User: The target is transcription antitermination protein NusB from Nitrosococcus oceani.

Target sequence: MSNRRSKARTAALQGLYQWQLMGQDVDKIDIEFIVQDIRGIDHAYFQELLRGVPQRQGELDECLGPFLDRPINEVDPVECAILRIGAFELLCRPEIPYRVVLNEAIELAKRFGAEHGHRYVNGILDKVAQKVRATEFRSRALRRRLQT

Starting minibinder: SRIRELARRAAAGNGEEEAFRELGSAKGELTPSERKLIAWQVQQFLERYERRPGPRPEVIELARQLRDALLAQ

Modelled complex:
Amino acid sequence: MSNRRSKARTAALQGLYQWQLMGQDVDKIDIEFIVQDIRGIDHAYFQELLRGVPQRQGELDECLGPFLDRPINEVDPVECAILRIGAFELLCRPEIPYRVVLNEAIELAKRFGAEHGHRYVNGILDKVAQKVRATEFRSRALRRRLQT
Amino acid sequence: SRIRELARRAAAGNGEEEAFRELGSAKGELTPSERKLIAWQVQQFLERYERRPGPRPEVIELARQLRDALLAQ
């Protein structure tokens, strides 16, 4: 667990915002400019997010879609990027506990989202986690019952 | 859109003073979350630019004014 990955998520948000609105070609995003003054960033993780989210856009949007109240292209572009990062981590990084994924997404939404955006992001990603991390949810529920 | 392209150019920090001025005059087209993200990008530019040899004071002032205007309200 490191601040280094949280910085990577913040940098990825910046790059994915640009990708969503200004360019569809991740290779044209100036990665070095985005990270040049961010000390202690996990560069490999930043690259994984920045490359992986666009590569899997269809899968991620299909995963998010059932829980959205509008088409994903009508979601606030900053919150949309946060949702896509969260969905990527839930689907593609199973070693990251789902609570960590949700907490990191909430913190991004508190810093950069609209008023109440963190509740919106949390509600959607919680439902995604229940679907794609079902085993993790079952194990926690069983442990709780055994302790009662 | 054109305002979001200007925001990207301004945050890039390639000496695009015109982009800073245009973004400041048209920032009303940005959503609150876009304002927060772009202001953060401008702040990152400022931290880098102020450490370079020979920073131009007018660029610093314009970037600070833009950052503050984006975060206002």

All structures and outcomes here are computed predictions, untested by experiment. What do binder edits E34L and R48L do?

Advisor: The mutant comes out far behind the starting design, our reference, in the prediction. Binder Glu34 hydrogen-bonds to target Tyr17, and Arg48 forms a salt bridge with target Asp37. Leucine can do neither, which may be why no reliable pose emerges.

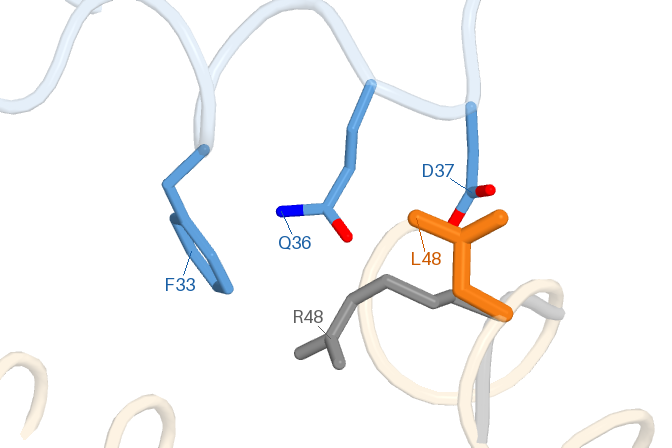
R48L on the reference pose, with the old side chain gray, the new one orange, and target Phe33, Gln36 and Asp37 blue. The close-ups each come from a single predicted structure, whose polar contacts are dashed; the text follows the consensus of the predictions, so the two can differ.

User: What about N14D and S33R?

Advisor: Predicted binding is much weaker, and placement is uncertain. Binder Asn14, in a loop, has no steady contact, but Ser33 on helix 3 hydrogen-bonds to target Asp76 beside Val78 and Gly113. Arginine may be too large there.

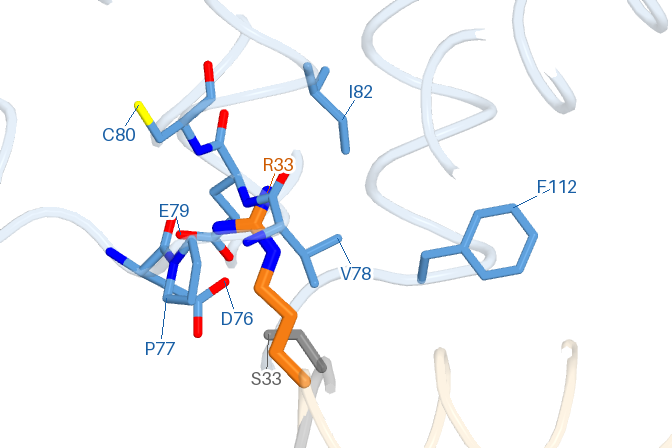
S33R on the reference pose, near target Asp76, Val78 and Phe112.

User: And A12G, E34N and R51E?

Advisor: This mutant is predicted to bind far worse, with no trustworthy pose. Glycine removes the methyl touching target Phe33, and asparagine may be too short to reach target Tyr17. Any benefit from relieving binder Arg51's repulsion with target Arg39 seems outweighed.

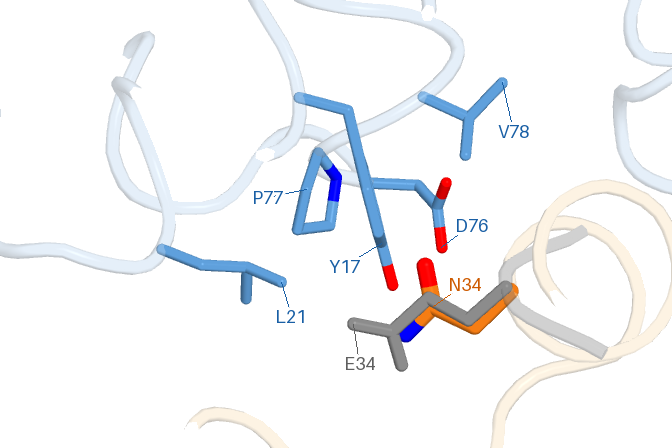
E34N near target Tyr17, Leu21 and Pro77.

User: How do T31H, Q41Y and R51Y fare?

Advisor: They fall far behind in the prediction, leaving the pose unresolved. Binder Thr31 and Gln41 hydrogen-bond to target Asp76 and Gln14, respectively. Bulky rings may spoil those pairings, though no edit is isolated.

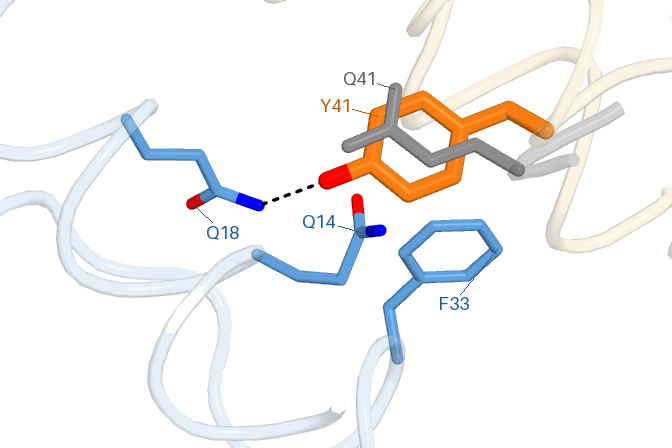
Q41Y near target Gln14, Gln18 and Phe33.

User: What happens with L37E and W40D?

Advisor: Predicted binding weakens sharply, and the binder finds no clear position. Its Leu37 nestles among target Leu13, Tyr17, Val78 and Phe112, while Trp40 lies against target Thr10, Gln14 and Phe112. Burying carboxylates on this largely nonpolar surface is probably costly.

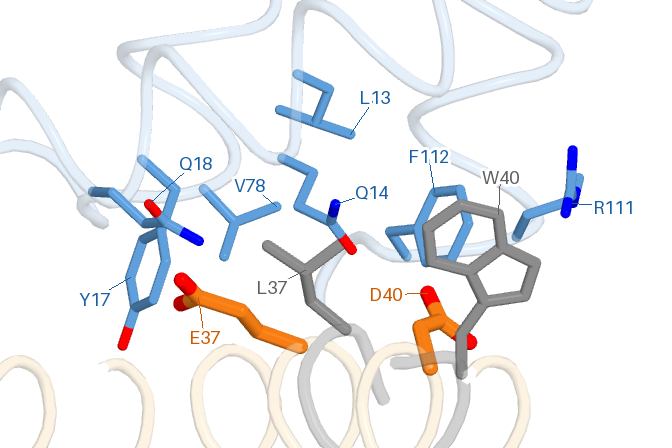
L37E and W40D on the reference pose, near target Leu13, Tyr17 and Phe112.

User: What about A19I and E22R?

Advisor: The mutant is predicted to bind better and becomes the reference. Neither helix 2 position had a steady contact before. Now Ile19 meets target Phe33, while Arg22 rests on target Met22 and hydrogen-bonds to target Gln18 and the Lys28 backbone. Binder Ile38 also reaches target Tyr17. The longer side chains seem to recruit helix 2, outweighing contacts lost from helix 1.

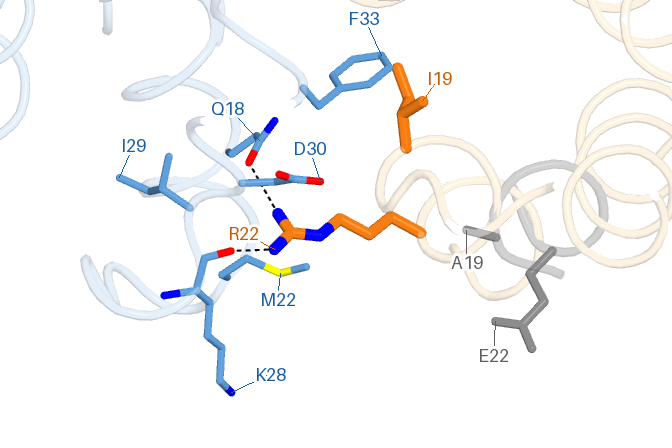
A19I and E22R, with the old binder overlaid on the new pose, near target Gln18, Met22, Lys28 and Phe33.

User: And S33D, K36R and R48A?

Advisor: Predicted binding is far weaker, without a dependable pose. Aspartate puts negative charge where binder Ser33 bonds to target Asp76, suggesting repulsion. Arginine may disturb Lys36's bond to the target Gly113 backbone, and alanine likely loses Arg48's contact with target Gln36.

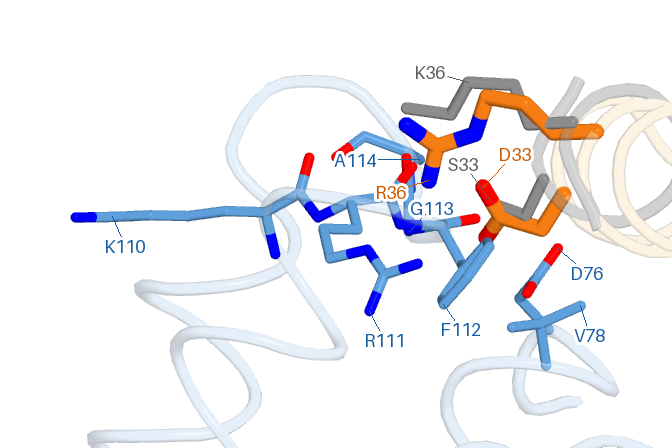
S33D and K36R on the reference pose, near target Asp76, Phe112 and Gly113.

User: What do E29R and E50A do?

Advisor: The mutant comes out behind in the prediction. Neither position touches the target steadily, before or after, so the cause is unclear. Elsewhere, binder Arg22 loses target Gln18 and Met22, and Leu37 loses target Leu13, although Arg48 gains target Asp37.

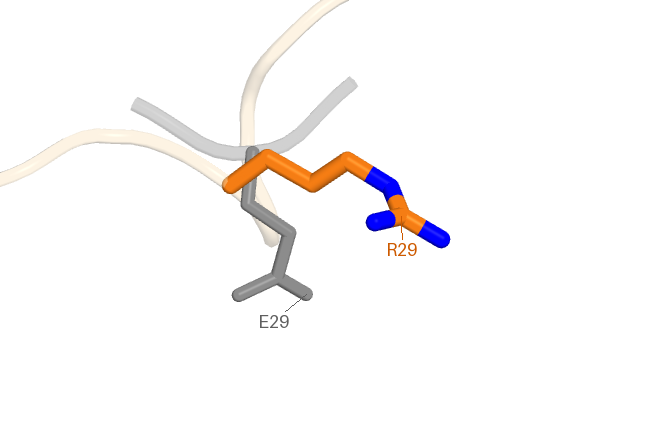
E29R, with no target residue close enough to draw.

User: How about E17S, T31N and L37K?

Advisor: This mutant is predicted to bind worse, in a different pose. Binder position 17 loses target Phe33, and position 31 its bond to target Asp76. Lys37 leaves leucine's nonpolar patch for target Phe33, plausibly because its charge resists burial.

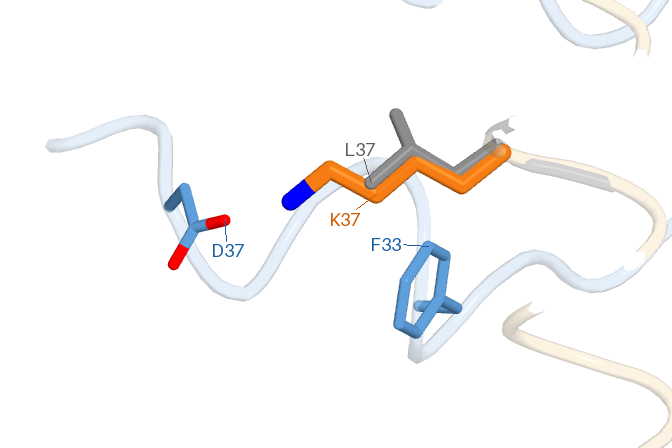
L37K, with the old binder overlaid on the new pose, near target Phe33 and Asp37.

User: And S33M, I38Y and Q41I?

Advisor: The prediction puts them far behind, with the arrangement in doubt. Methionine and isoleucine cannot reproduce the hydrogen bonds to target Asp76 and Gln14, and tyrosine may crowd target Tyr17, where binder Ile38 rests.

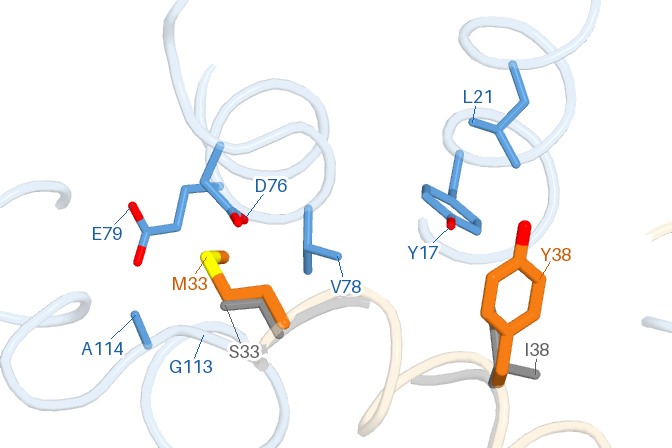
S33M and I38Y on the reference pose, near target Tyr17, Asp76 and Val78.

User: What happens with E17A, G28P and E50A?

Advisor: Predicted binding is much stronger, making this the reference. None of the new residues contacts the target steadily, and binder Glu17's contact with target Phe33 disappears. Binder Phe20 now meets that ring, and Ile19 adds target Gln18 and Asp30, although hydrogen bonds from Arg22 to target Gln18 and Gln41 to target Gln14 are lost. Proline may stiffen the loop and alanine help helix 2 settle, but credit cannot be divided.

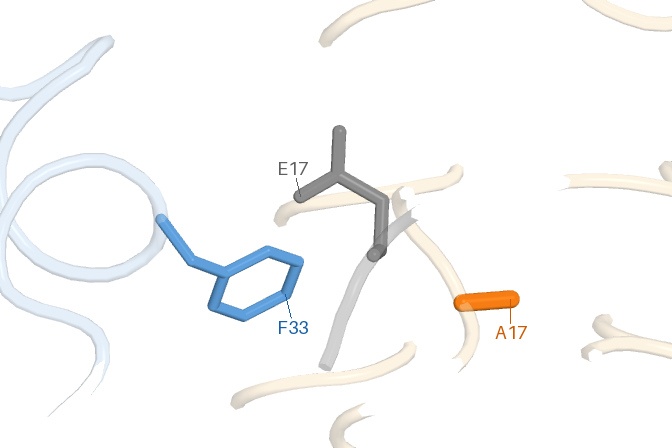
E17A near target Phe33.

User: What about K27Y and S33D?

Advisor: The mutant is predicted to bind much worse and cannot be placed reliably. Binder Lys27 leans on target Leu21, a fit tyrosine may alter. Aspartate again replaces the serine bonded to target Asp76, so repulsion remains a plausible cause.

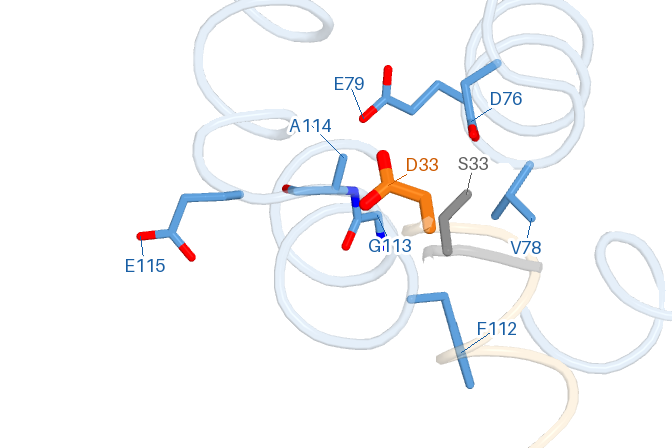
S33D on the reference pose, near target Asp76, Val78 and Gly113.

User: How do R22W, E34Y and R48S fare?

Advisor: They land far behind in the prediction, with no settled pose. Binder Arg22 bonds to the target Lys28 backbone, Glu34 to target Tyr17, and Arg48 to target Gln36, Asp37 and the Phe33 backbone. Aromatic rings and a short serine probably cannot rebuild that network.

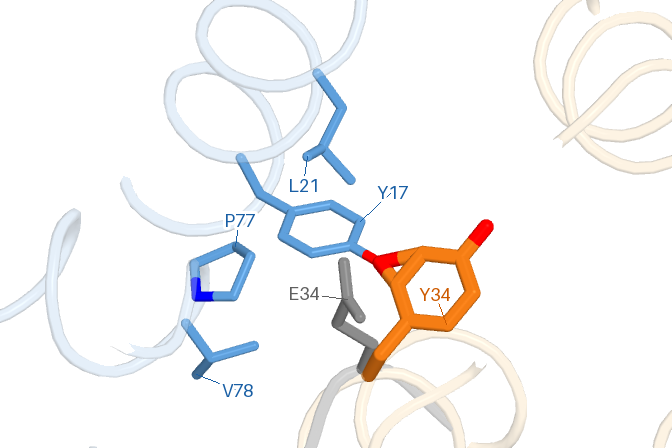
E34Y near target Tyr17, Pro77 and Val78.

User: And T31H, E34W and R48D?

Advisor: Predicted binding drops steeply, and the geometry is uncertain. Aspartate would turn binder Arg48's attraction to target Asp37 into repulsion, while the rings may disrupt the bonds to target Asp76 and Tyr17.

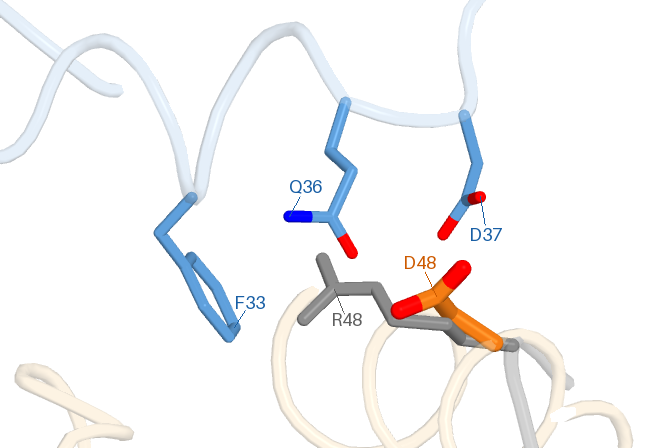
R48D on the reference pose, near target Phe33, Gln36 and Asp37.

User: What do I19Q, T31H and Q44W do?

Advisor: This mutant trails far behind in the prediction. Binder Gln19 keeps target Phe33 but loses Gln18 and Asp30, and His31 trades the bond to target Asp76 for contact with Pro77. Whereas binder Gln44 only grazed target Asp37, Trp44 engages target Glu32 through Gln36, but binder Arg22 and Arg48 lose existing hydrogen bonds. The new contacts apparently do not compensate.

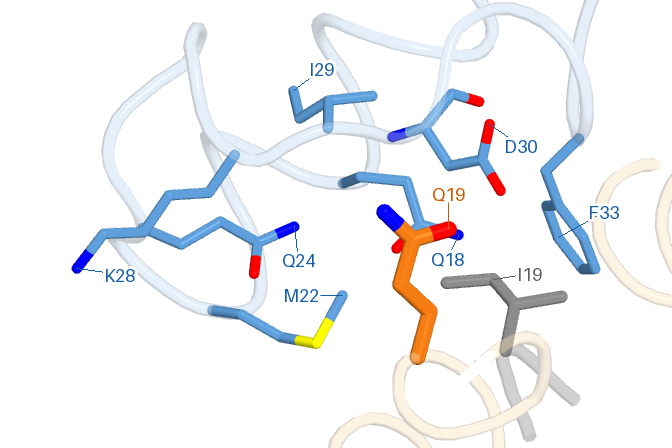
I19Q near target Gln18, Asp30 and Phe33.

User: How about G13L and G15P?

Advisor: Predicted binding is far weaker. Neither position has a steady target contact in either design, yet binder Ile19 loses target Gln18 and Asp30, and Phe20 loses target Phe33. The glycines may permit a turn between helices 1 and 2 that leucine or proline distorts.

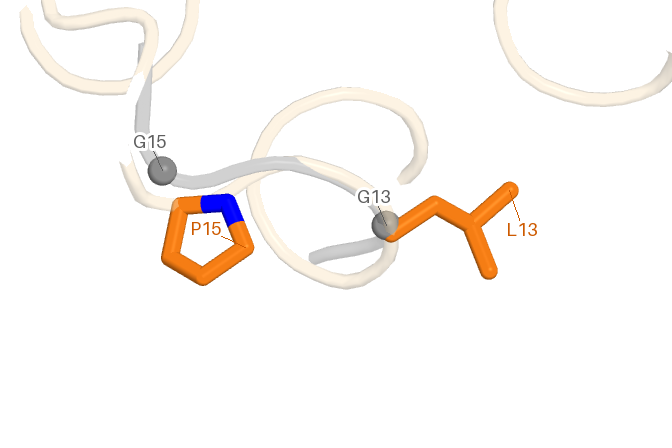
G13L and G15P, with no target residue close enough to draw.

User: And A26G, E34V and K36R?

Advisor: The mutant is predicted to bind far worse and lacks a convincing pose. Glycine removes the methyl touching target Leu21, valine's side chain cannot hydrogen-bond to target Tyr17, and arginine may fit target Phe112 and Gly113 less well than lysine.

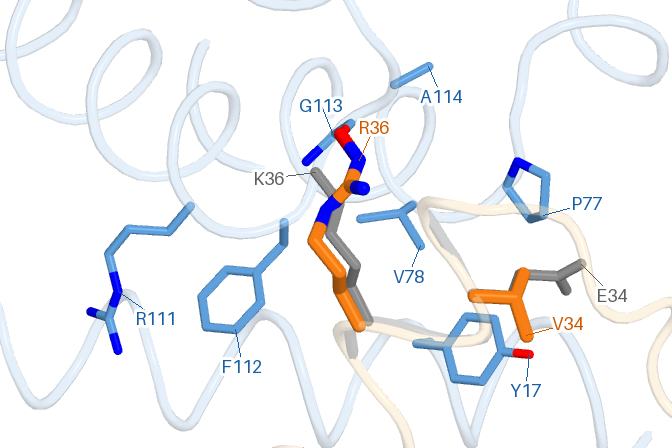
E34V and K36R near target Tyr17, Pro77, Phe112 and Gly113.

User: What happens with I19H, S33H and Q41Y?

Advisor: They come out far behind in the prediction. Binder His33 keeps the bond to target Asp76, and Tyr41 exchanges target Phe33 for Ile31 and Ile34. However, binder His19 merely brushes target Asp30, Phe20 loses target Phe33, and Arg22 loses target Met22 and Lys28. A loosened helix 2 is a likely cause.

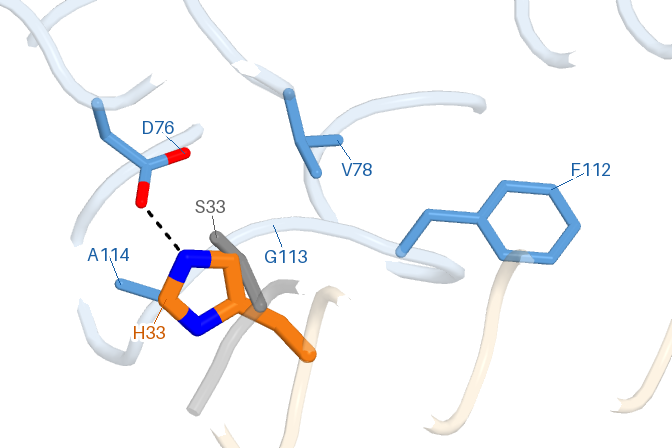
S33H near target Asp76, Val78, Gly113 and Ala114.

User: Which design is best overall, and what does this target want?

Advisor: The best carries E17A, A19I, E22R, G28P and E50A, and is predicted to bind far better than the start.

Its sequence: SRIRELARRAAAGNGEAEIFRRLGSAKPELTPSERKLIAWQVQQFLERYARRPGPRPEVIELARQLRDALLAQ

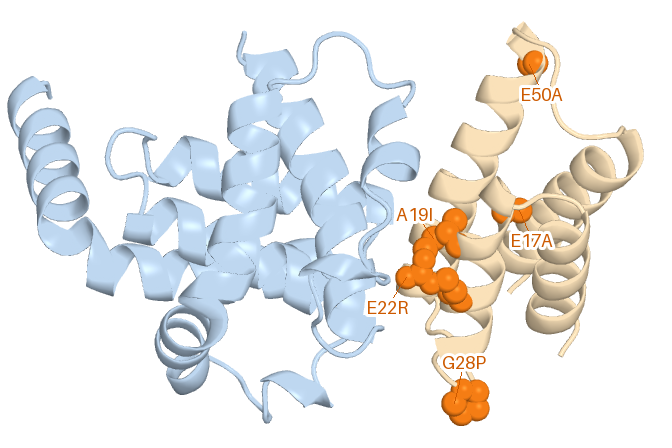
The whole complex, target pale blue and binder pale orange, with side chains changed from the start as orange spheres.

On binder helix 3, the predictions favor nonpolar Leu37 and Trp40 against the patch around target Phe112. Polar partners surround them: small hydroxyl residues at 31 and 33 for target Asp76, Glu34 for target Tyr17, Lys36 for the target Gly113 backbone, and Arg48 for target Gln36 and Asp37. On helix 2, they favor nonpolar Ile19 and Phe20 at target Phe33, with Arg22 reaching the target Lys28 backbone.

Because edits come in groups, individual preferences are inferences. The predictions argue against charge at binder position 37, acids at 33, 40 or 48, polar replacements for Ile19, bulky rings at 31, 34 or 41, and replacing Gly13 and Gly15 together.